Substitutions in a nanobody against a GIY-YIG nuclease family protein

The starting design is a nanobody (VHH) that sits against a GIY-YIG nuclease family protein from Pseudomonadota, using all three CDR loops and part of its framework. All structures and outcomes here are computed predictions, so real binding may differ.

Target sequence: MTDWQQPWFVYLLECTSGRIYTGVTPVVDRRITQHVKGRGALFTKINRPTRLLAAKPFASQHEAMKIEKQVKKAGAVEKRTLAAIWASQHPLSPDAQALFNS

Starting design: QLQLVESGGGLVQPGGSLRLSCEASGSISGIKYSAWYRQAPGKQRELVAWISSSGSTLYADSVKGRFTISRDNAKNTVYLQMNSLRPEDTAIYYCAAQQFIRLRDFQHWGKGTPVTVSS

A model of the two together, with the target as the first chain:
Amino acid sequence: MTDWQQPWFVYLLECTSGRIYTGVTPVVDRRITQHVKGRGALFTKINRPTRLLAAKPFASQHEAMKIEKQVKKAGAVEKRTLAAIWASQHPLSPDAQALFNS
Amino acid sequence: QLQLVESGGGLVQPGGSLRLSCEASGSISGIKYSAWYRQAPGKQRELVAWISSSGSTLYADSVKGRFTISRDNAKNTVYLQMNSLRPEDTAIYYCAAQQFIRLRDFQHWGKGTPVTVSS
């Protein structure tokens, strides 16, 4: 079975020193776990992730990757503003934040 | 383990309504989202509606404004309210759930419930 229209998330992680990592994933909790364990990306190995700022779903991987590219170009203030808007539209699960405590 | 059972499908006239149900039983902890997919004969399975554990939703463009996904946690049941049905909505509708438990991902499917929209 192929999963032609699985939703994909664009997510933003706050990291040490307030730096922000932007990524895409079909499964937010698994991806956060990878980042916390140092298996996510070089950026988050060097800049330890401390919390999830936002995760917004999109209908496809292609759409999510397009948005991710745009978000990565934004400055930190713009990223935080966007994250606040996304979090108000798509409330974050308390379970997702708990992943940073392990 | 986790079992998903769909119900509520049937034959309906264009413009009519149906409500599909998907009851989850067994090992239900760790469900992160649930979704409805559909597959018409000769076509690929497509996402119809999606709901996260926190209540966020997503819909295919073809069903926006007509279909509503919702969840009743007390009954471990996810619903798809289908209004203003069209012949092109005819398909087998499948319930799916994504479970994340002990750092492992599981995707589960029901066996499907057929919906026929015909005059």
């Amino acid at each position: 079975m192929t999963d032609w229209q699985q939703p994909w998330f664009v997510y933003l992680l706050e990291c040490t020193s307030g730096r922000i990592y932007t990524g895409v994933t079909p499964v937010v909790d698994r991806r956060i776990t990878q980042h916390v364990k140092g298996r996510g990306a070089l950026f988050t190995k060097i800049n330890r992730p401390t919390r999830l700022l936002a995760a917004k779903p999109f209908a496809s991987q292609h759409e999510a990757m397009k948005i991710e590219k745009q978000v990565k170009k934004a400055g930190a203030v713009e990223k935080r503003t966007l994250a606040a808007i996304w979090a108000s539209q798509h409330p974050l699960s308390p379970d997702a934040q708990a992943l940073f405590n392990s | 383990q986790l079992q998903l059972v769909e119900s509520g499908g049937g034959l309906v006239q264009p413009g009519g309504s149906l409500r599909l149900s998907c009851e989850a039983s067994g090992s239900i902890s760790g469900i992160k989202y649930s979704a409805w997919y559909r597959q018409a004969p000769g076509k690929q399975r497509e996402l119809v509606a999606w709901i996260s554990s926190s209540g966020s939703t997503l819909y295919a463009d073809s069903v926006k404004g007509r279909f509503t996904i919702s969840r009743d946690n007390a009954k471990n049941t996810v619903y798809l309210q289908m209004n203003s049905l069209r012949p092109e909505d005819t398909a087998i509708y499948y319930c799916a759930a994504q479970q994340f438990i002990r750092l492992r991902d599981f995707q589960h499917w029901g066996k499907g419930t057929p919906v026929t929209v015909s005059s």

Residues are numbered sequentially along each chain, without an antibody numbering scheme. In CDR1, Lys32 forms salt bridges with target Asp29 and Asp95, and Tyr33 hydrogen-bonds to target Gln6. In CDR2, Trp50 covers a nonpolar patch of target Pro7, Phe9 and Pro57, and the binder's Leu58 and framework Leu47 also meet that Pro7. Binder Ser54 and Ser56 lie along the target loop carrying His90 and Pro91. In CDR3, Phe100 and Leu103 rest on the target helix bearing Asp29, Arg30 and Thr33, while Asp105 pairs with that arginine.

Each candidate is made from the best design so far, called the reference, and compared with it. All substitutions are in the binder.

The first candidate combines S56A in CDR2 with F100H in CDR3, and it ranks lower than the start. Alanine removes a hydroxyl beside target His90, and histidine puts a smaller, more polar ring where phenylalanine lies against target Asp29 and Arg30. The candidate cannot be placed reliably on the target, and either change could be responsible.

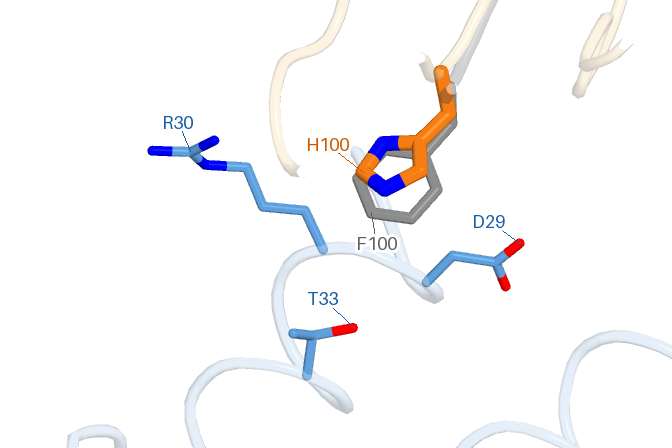
F100H is shown near target Asp29, Arg30 and Thr33, with the old side chain gray, the new one orange and target residues blue. These views use one predicted model apiece and draw its polar contacts as dashes; the description keeps to bonds found in a majority of the models.

With K32R and F100Y, predicted affinity rises, and this becomes the reference. Arg32 keeps the salt bridges to target Asp29 and Asp95, and Tyr100 keeps the packing against target Asp29 and Arg30. The gains appear elsewhere: binder Tyr33 now meets target Val27 and hydrogen-bonds to the backbone of target Val28, while binder Ser54 reaches target Ser93. Both substitutions are conservative, and their contributions cannot be separated.

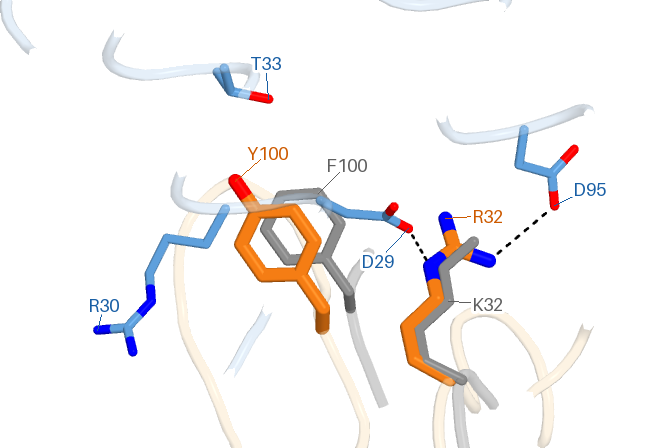
F100Y and K32R are shown with target Asp29, Arg30, Thr33 and Asp95.

R32N and Y33I, both in CDR1, make predicted binding far weaker. No dependable pose emerges, but the old contacts suggest why. Asparagine has no charge to offer the target's aspartates, and isoleucine has neither tyrosine's ring for target Phe9 and Val27 nor its hydroxyl for the target backbone.

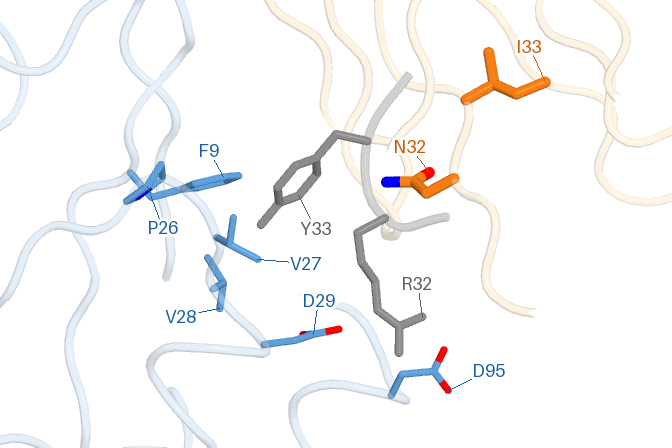
Y33I and R32N are shown with target Phe9, Val27, Val28, Asp29 and Asp95.

A candidate carrying S53T and L58K in CDR2 ranks far lower, and its placement is uncertain. Binder Ser53 only grazes target Ser93, whereas Leu58 lies on target Pro7, Phe58 and Ala59. A charge on that nonpolar surface is a plausible cause, although threonine's extra methyl may also matter.

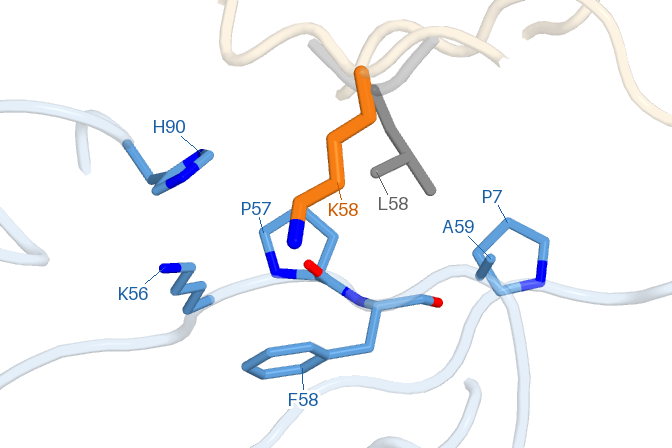
L58K is shown with target Pro7, Pro57, Phe58 and Ala59.

Together, R32H, S54L and S56R are predicted to impair binding severely. In the reference, Ser54 hydrogen-bonds to the backbone of target Pro91, and Ser56 to target His90. Larger side chains may crowd this loop, and a mostly neutral histidine is unlikely to preserve the salt bridges of binder Arg32. The modelled complex is too uncertain to confirm either idea.

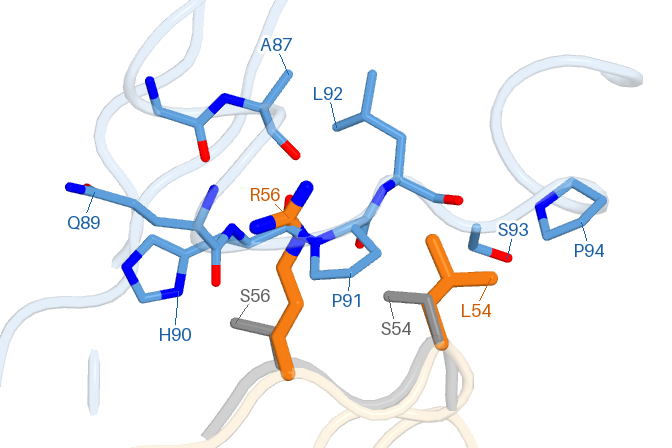
S56R and S54L are shown beside target His90, Pro91, Leu92 and Ser93.

When Y33M, S54K and L58I are combined, predicted affinity falls sharply and no clear pose remains. The substitutions remove the binder's ring beside target Phe9 and Val27, put a long charged chain beside target Pro91, and change the branching of the side chain on target Pro7. Any of these could spoil the fit.

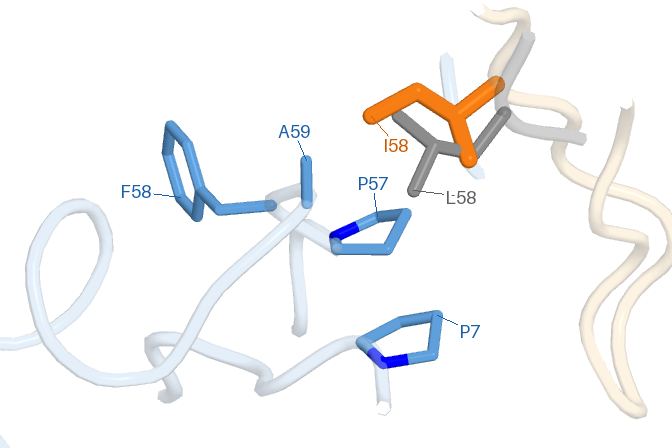
L58I is shown with target Pro7, Pro57, Phe58 and Ala59.

Q98M alone, in CDR3, ranks far lower. The glutamine only brushes target Gln6, Pro26 and Val27, and the methionine version has no trustworthy placement. A polar amide gives way to a nonpolar chain of similar length, but such light contacts do not explain so large a loss.

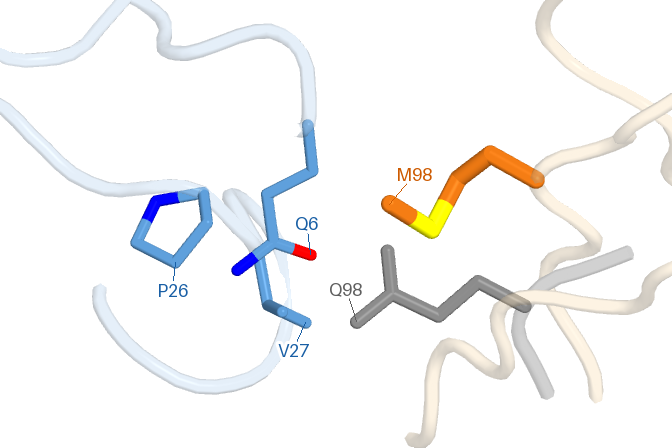
Q98M is shown near target Gln6, Pro26 and Val27.

For Y33V, S54H and Q98D together, predicted binding is much weaker, with no settled pose. Valine cannot reach as far as tyrosine toward target Val28, histidine is bulky for the serine's place by target Pro91, and aspartate brings a charge near target Val27. Every replacement of binder Tyr33 or Ser54 so far accompanies a loss, though never as the sole change.

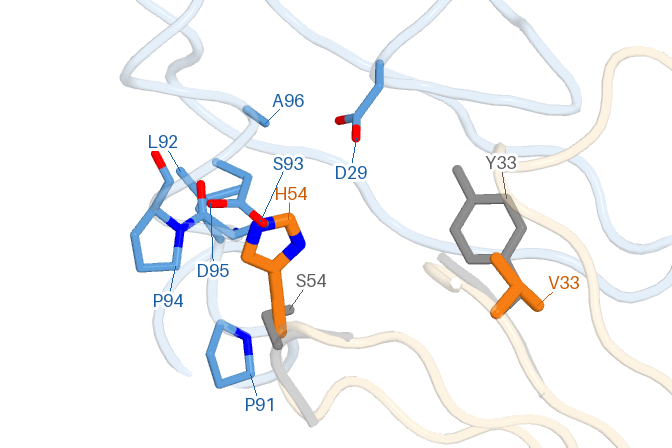
S54H and Y33V are shown with target Asp29, Pro91, Ser93 and Asp95.

T57I, in CDR2, is predicted to improve binding and is carried forward. Threonine lightly touches target Pro57 and His90, and isoleucine only skims the latter. Elsewhere, binder Leu47 gains contact with target Gln5 and binder Leu58 with target Pro57, while binder Tyr33 loses its hold on target Phe9, Val27 and Val28. The benefit may come indirectly, through a shift in how the nanobody sits.

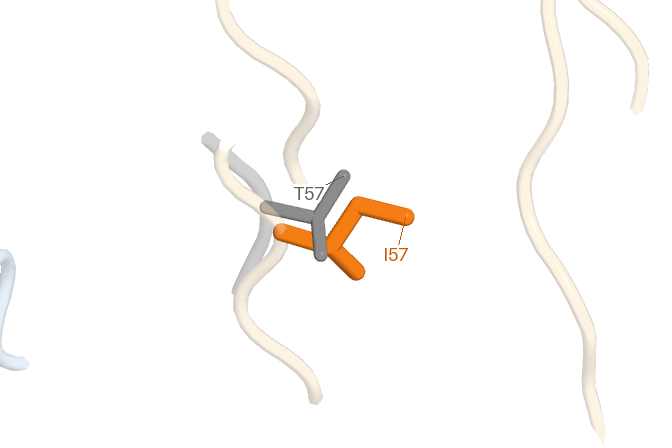
T57I is shown with no target residue close enough to be drawn.

Pairing R32F with L103F makes predicted affinity fall steeply. In this reference, Arg32 makes only glancing contact with target Asp29, as Leu103 does with target Thr33 and Lys37. The new rings cannot be located with confidence, but losing a positive charge near the target's acidic patch may be part of the cost.

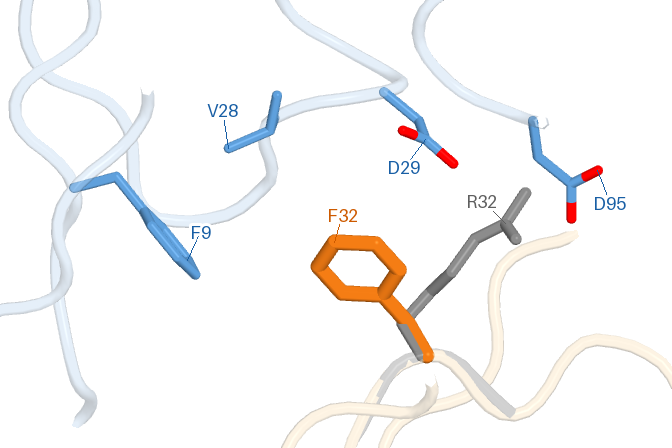
R32F is shown with target Phe9, Val28, Asp29 and Asp95.

The candidate with L103Y and Q107F, both in CDR3, ranks far lower. Binder Gln107 lies against target Trp4, and Leu103 sits at the edge of the target helix. Tyrosine may be too bulky there, or phenylalanine may lack a polar group useful at position 107. Without a reliable pose, the cause stays open.

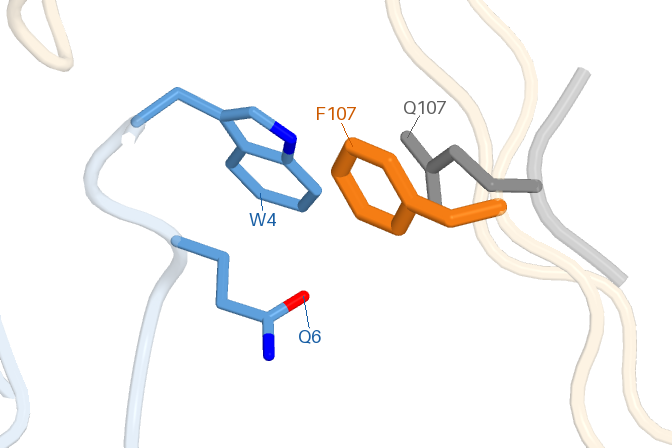
Q107F is shown beside target Trp4 and Gln6.

R32K restores the starting lysine, and predicted binding is far weaker. Lys32 nevertheless forms salt bridges with target Asp29 and Asp95, where arginine hardly makes contact. Elsewhere, binder Tyr37 and Gln107 lose target Trp4 and binder Leu47 loses target Gln5, although binder Arg45 picks up contact with that tryptophan. Looser packing on the target's N-terminal segment may outweigh the charge pairing.

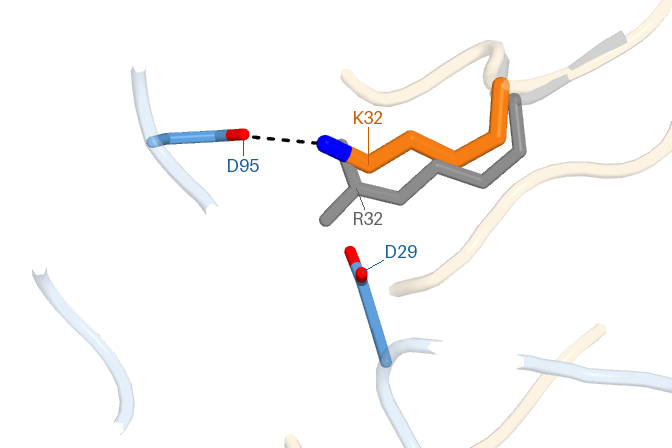
R32K is shown with target Asp29 and Asp95.

W50L and S56Y, in CDR2, are predicted to impair binding greatly, leaving the pose unresolved. Leucine probably cannot span target Pro7, Phe9 and Pro57 as the broad tryptophan ring does. Tyrosine keeps a hydroxyl, but holds it much farther out than the serine that bonds to target His90.

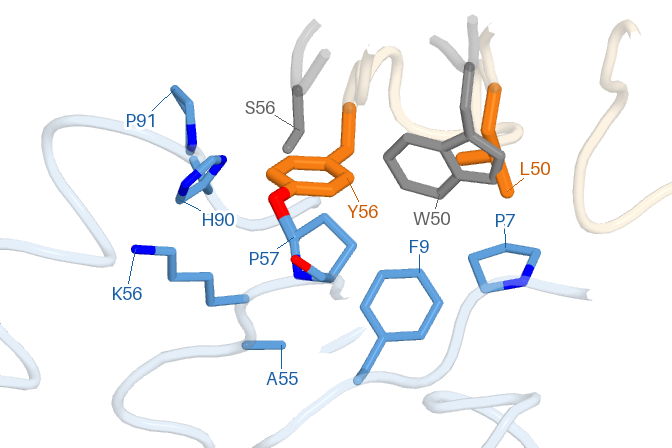
S56Y and W50L are shown with target Pro7, Phe9, Pro57 and His90.

Combining R32K with Q107W gives a candidate that ranks far higher and becomes the reference. Lys32 bridges target Asp29 and Asp95 and hydrogen-bonds to target Ser93. Where glutamine packs only against target Trp4, Trp107 covers target Trp4, Gln6 and Pro7 and hydrogen-bonds to that Gln6. Binder Tyr33 regains target Phe9, binder Leu47 moves from target Gln5 and Pro7 to Ala59, and binder Leu58 also leaves target Pro7. Since R32K alone ranks far lower against the same reference, Q107W makes the difference, probably because its indole offers both a wide surface and a hydrogen-bond donor.

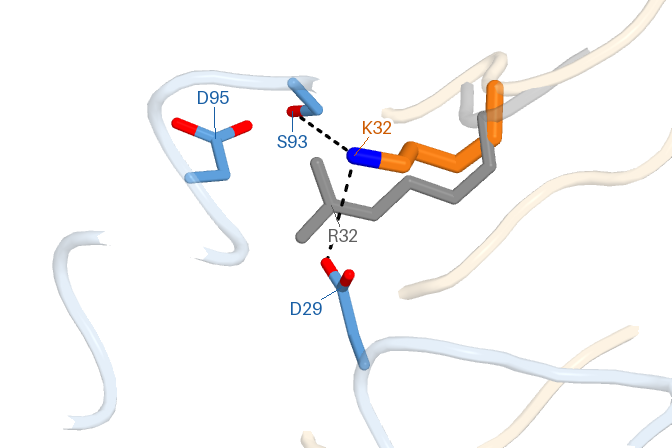
R32K is shown with target Asp29, Ser93 and Asp95.

With L103S and D105Y in CDR3, predicted affinity falls a long way. In the reference, Leu103 rests on target Thr33, and Asp105 touches target Val27 and pairs with target Arg30. The new arrangement is uncertain, but serine offers less nonpolar surface and tyrosine cannot form the salt bridge.

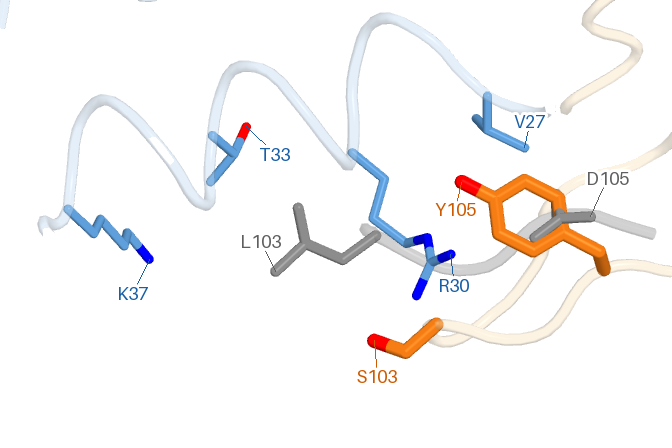
D105Y and L103S are shown with target Val27, Arg30, Thr33 and Lys37.

Substituting W50M and W107Y leaves predicted binding much weaker, with no convincing placement. The two binder tryptophans together cover target Trp4, Gln6, Pro7, Phe9 and Pro57. Smaller side chains probably leave part of this surface uncovered, though the loss cannot be assigned to either position.

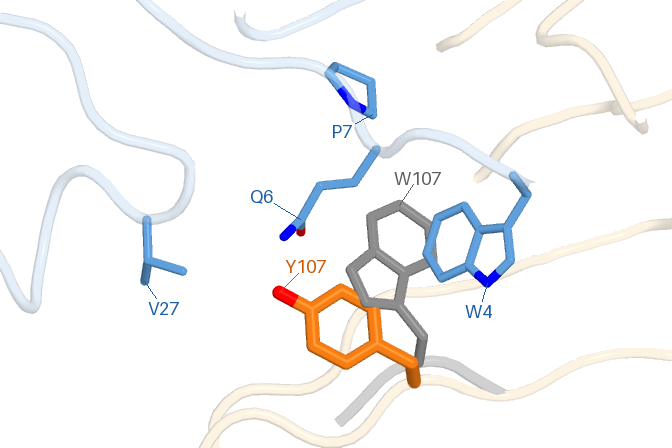
W107Y is shown with target Trp4, Gln6, Pro7 and Val27.

A candidate with Q98M, I101L and F106Y, all in CDR3, ranks higher and is kept. Met98 packs against target Val27, which glutamine only brushes, while positions 101 and 106 have no stable target contact before or after. Binder Tyr33 recovers target Val27 and the Val28 backbone, and binder Leu58 returns to target Pro7. In exchange, binder Leu47 loses target Ala59, and binder Tyr100 loses target Val27 and a bond to the Arg30 backbone. Q98M alone ranks far lower on an earlier reference, so its effect appears to depend on context, either its two partners or the substitutions adopted in between.

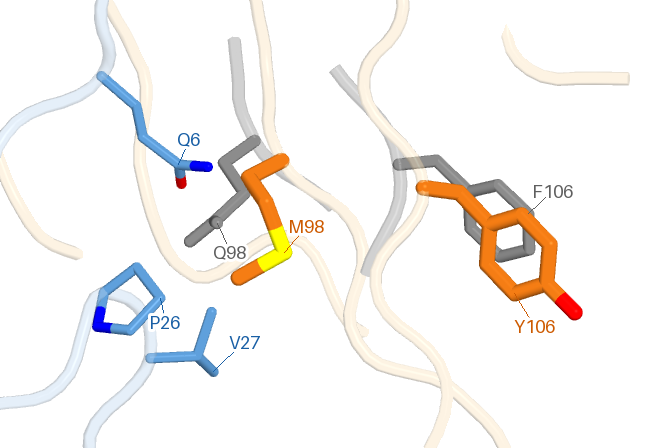
Q98M and F106Y are shown with target Gln6, Pro26 and Val27.

This candidate is the best overall, ranking far higher than the start with a confidently predicted interface. It carries T57I, Q98M, F100Y, I101L, F106Y and Q107W, with lysine back at position 32.

Final design: QLQLVESGGGLVQPGGSLRLSCEASGSISGIKYSAWYRQAPGKQRELVAWISSSGSILYADSVKGRFTISRDNAKNTVYLQMNSLRPEDTAIYYCAAMQYLRLRDYWHWGKGTPVTVSS

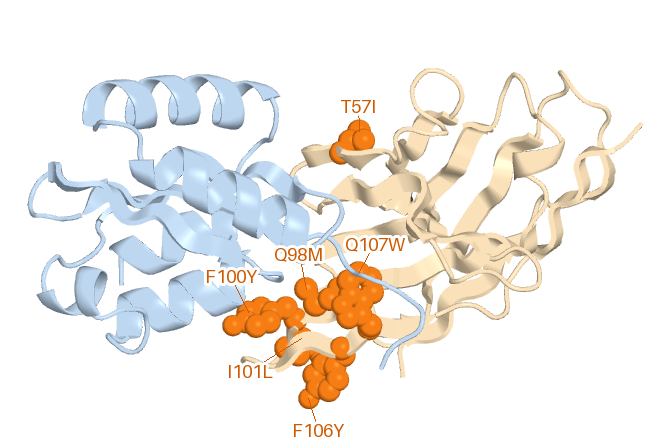
The final complex is shown with the target pale blue, the binder pale orange and side chains that differ from the start as orange spheres.

The predictions favor a binder that covers the target's N-terminal segment and neighboring strands with large rings. That means Trp107 against target Trp4 and Gln6, with framework Tyr37, Arg45 and Trp109 also gathered around that target tryptophan, and Trp50 and Leu58 on the nonpolar patch around target Pro7 and Pro57. They also favor complementary charges: a positive residue at 32 for target Asp29 and Asp95, with lysine or arginine preferred according to context, and aspartate at 105 for target Arg30.

Around these, the best design places Tyr33 and Met98 on target Val27, Tyr100 and Leu103 on the target helix, and small hydrogen-bonding serines at 54 and 56 beside target Pro91 and His90. Ile57 is favored despite little direct contact. The predictions argue against shrinking the rings at 33, 50, 100 or 107, enlarging those serines, removing the charge at 32 or 105, or adding one at 58, although these warnings rest on candidates with several substitutions at once.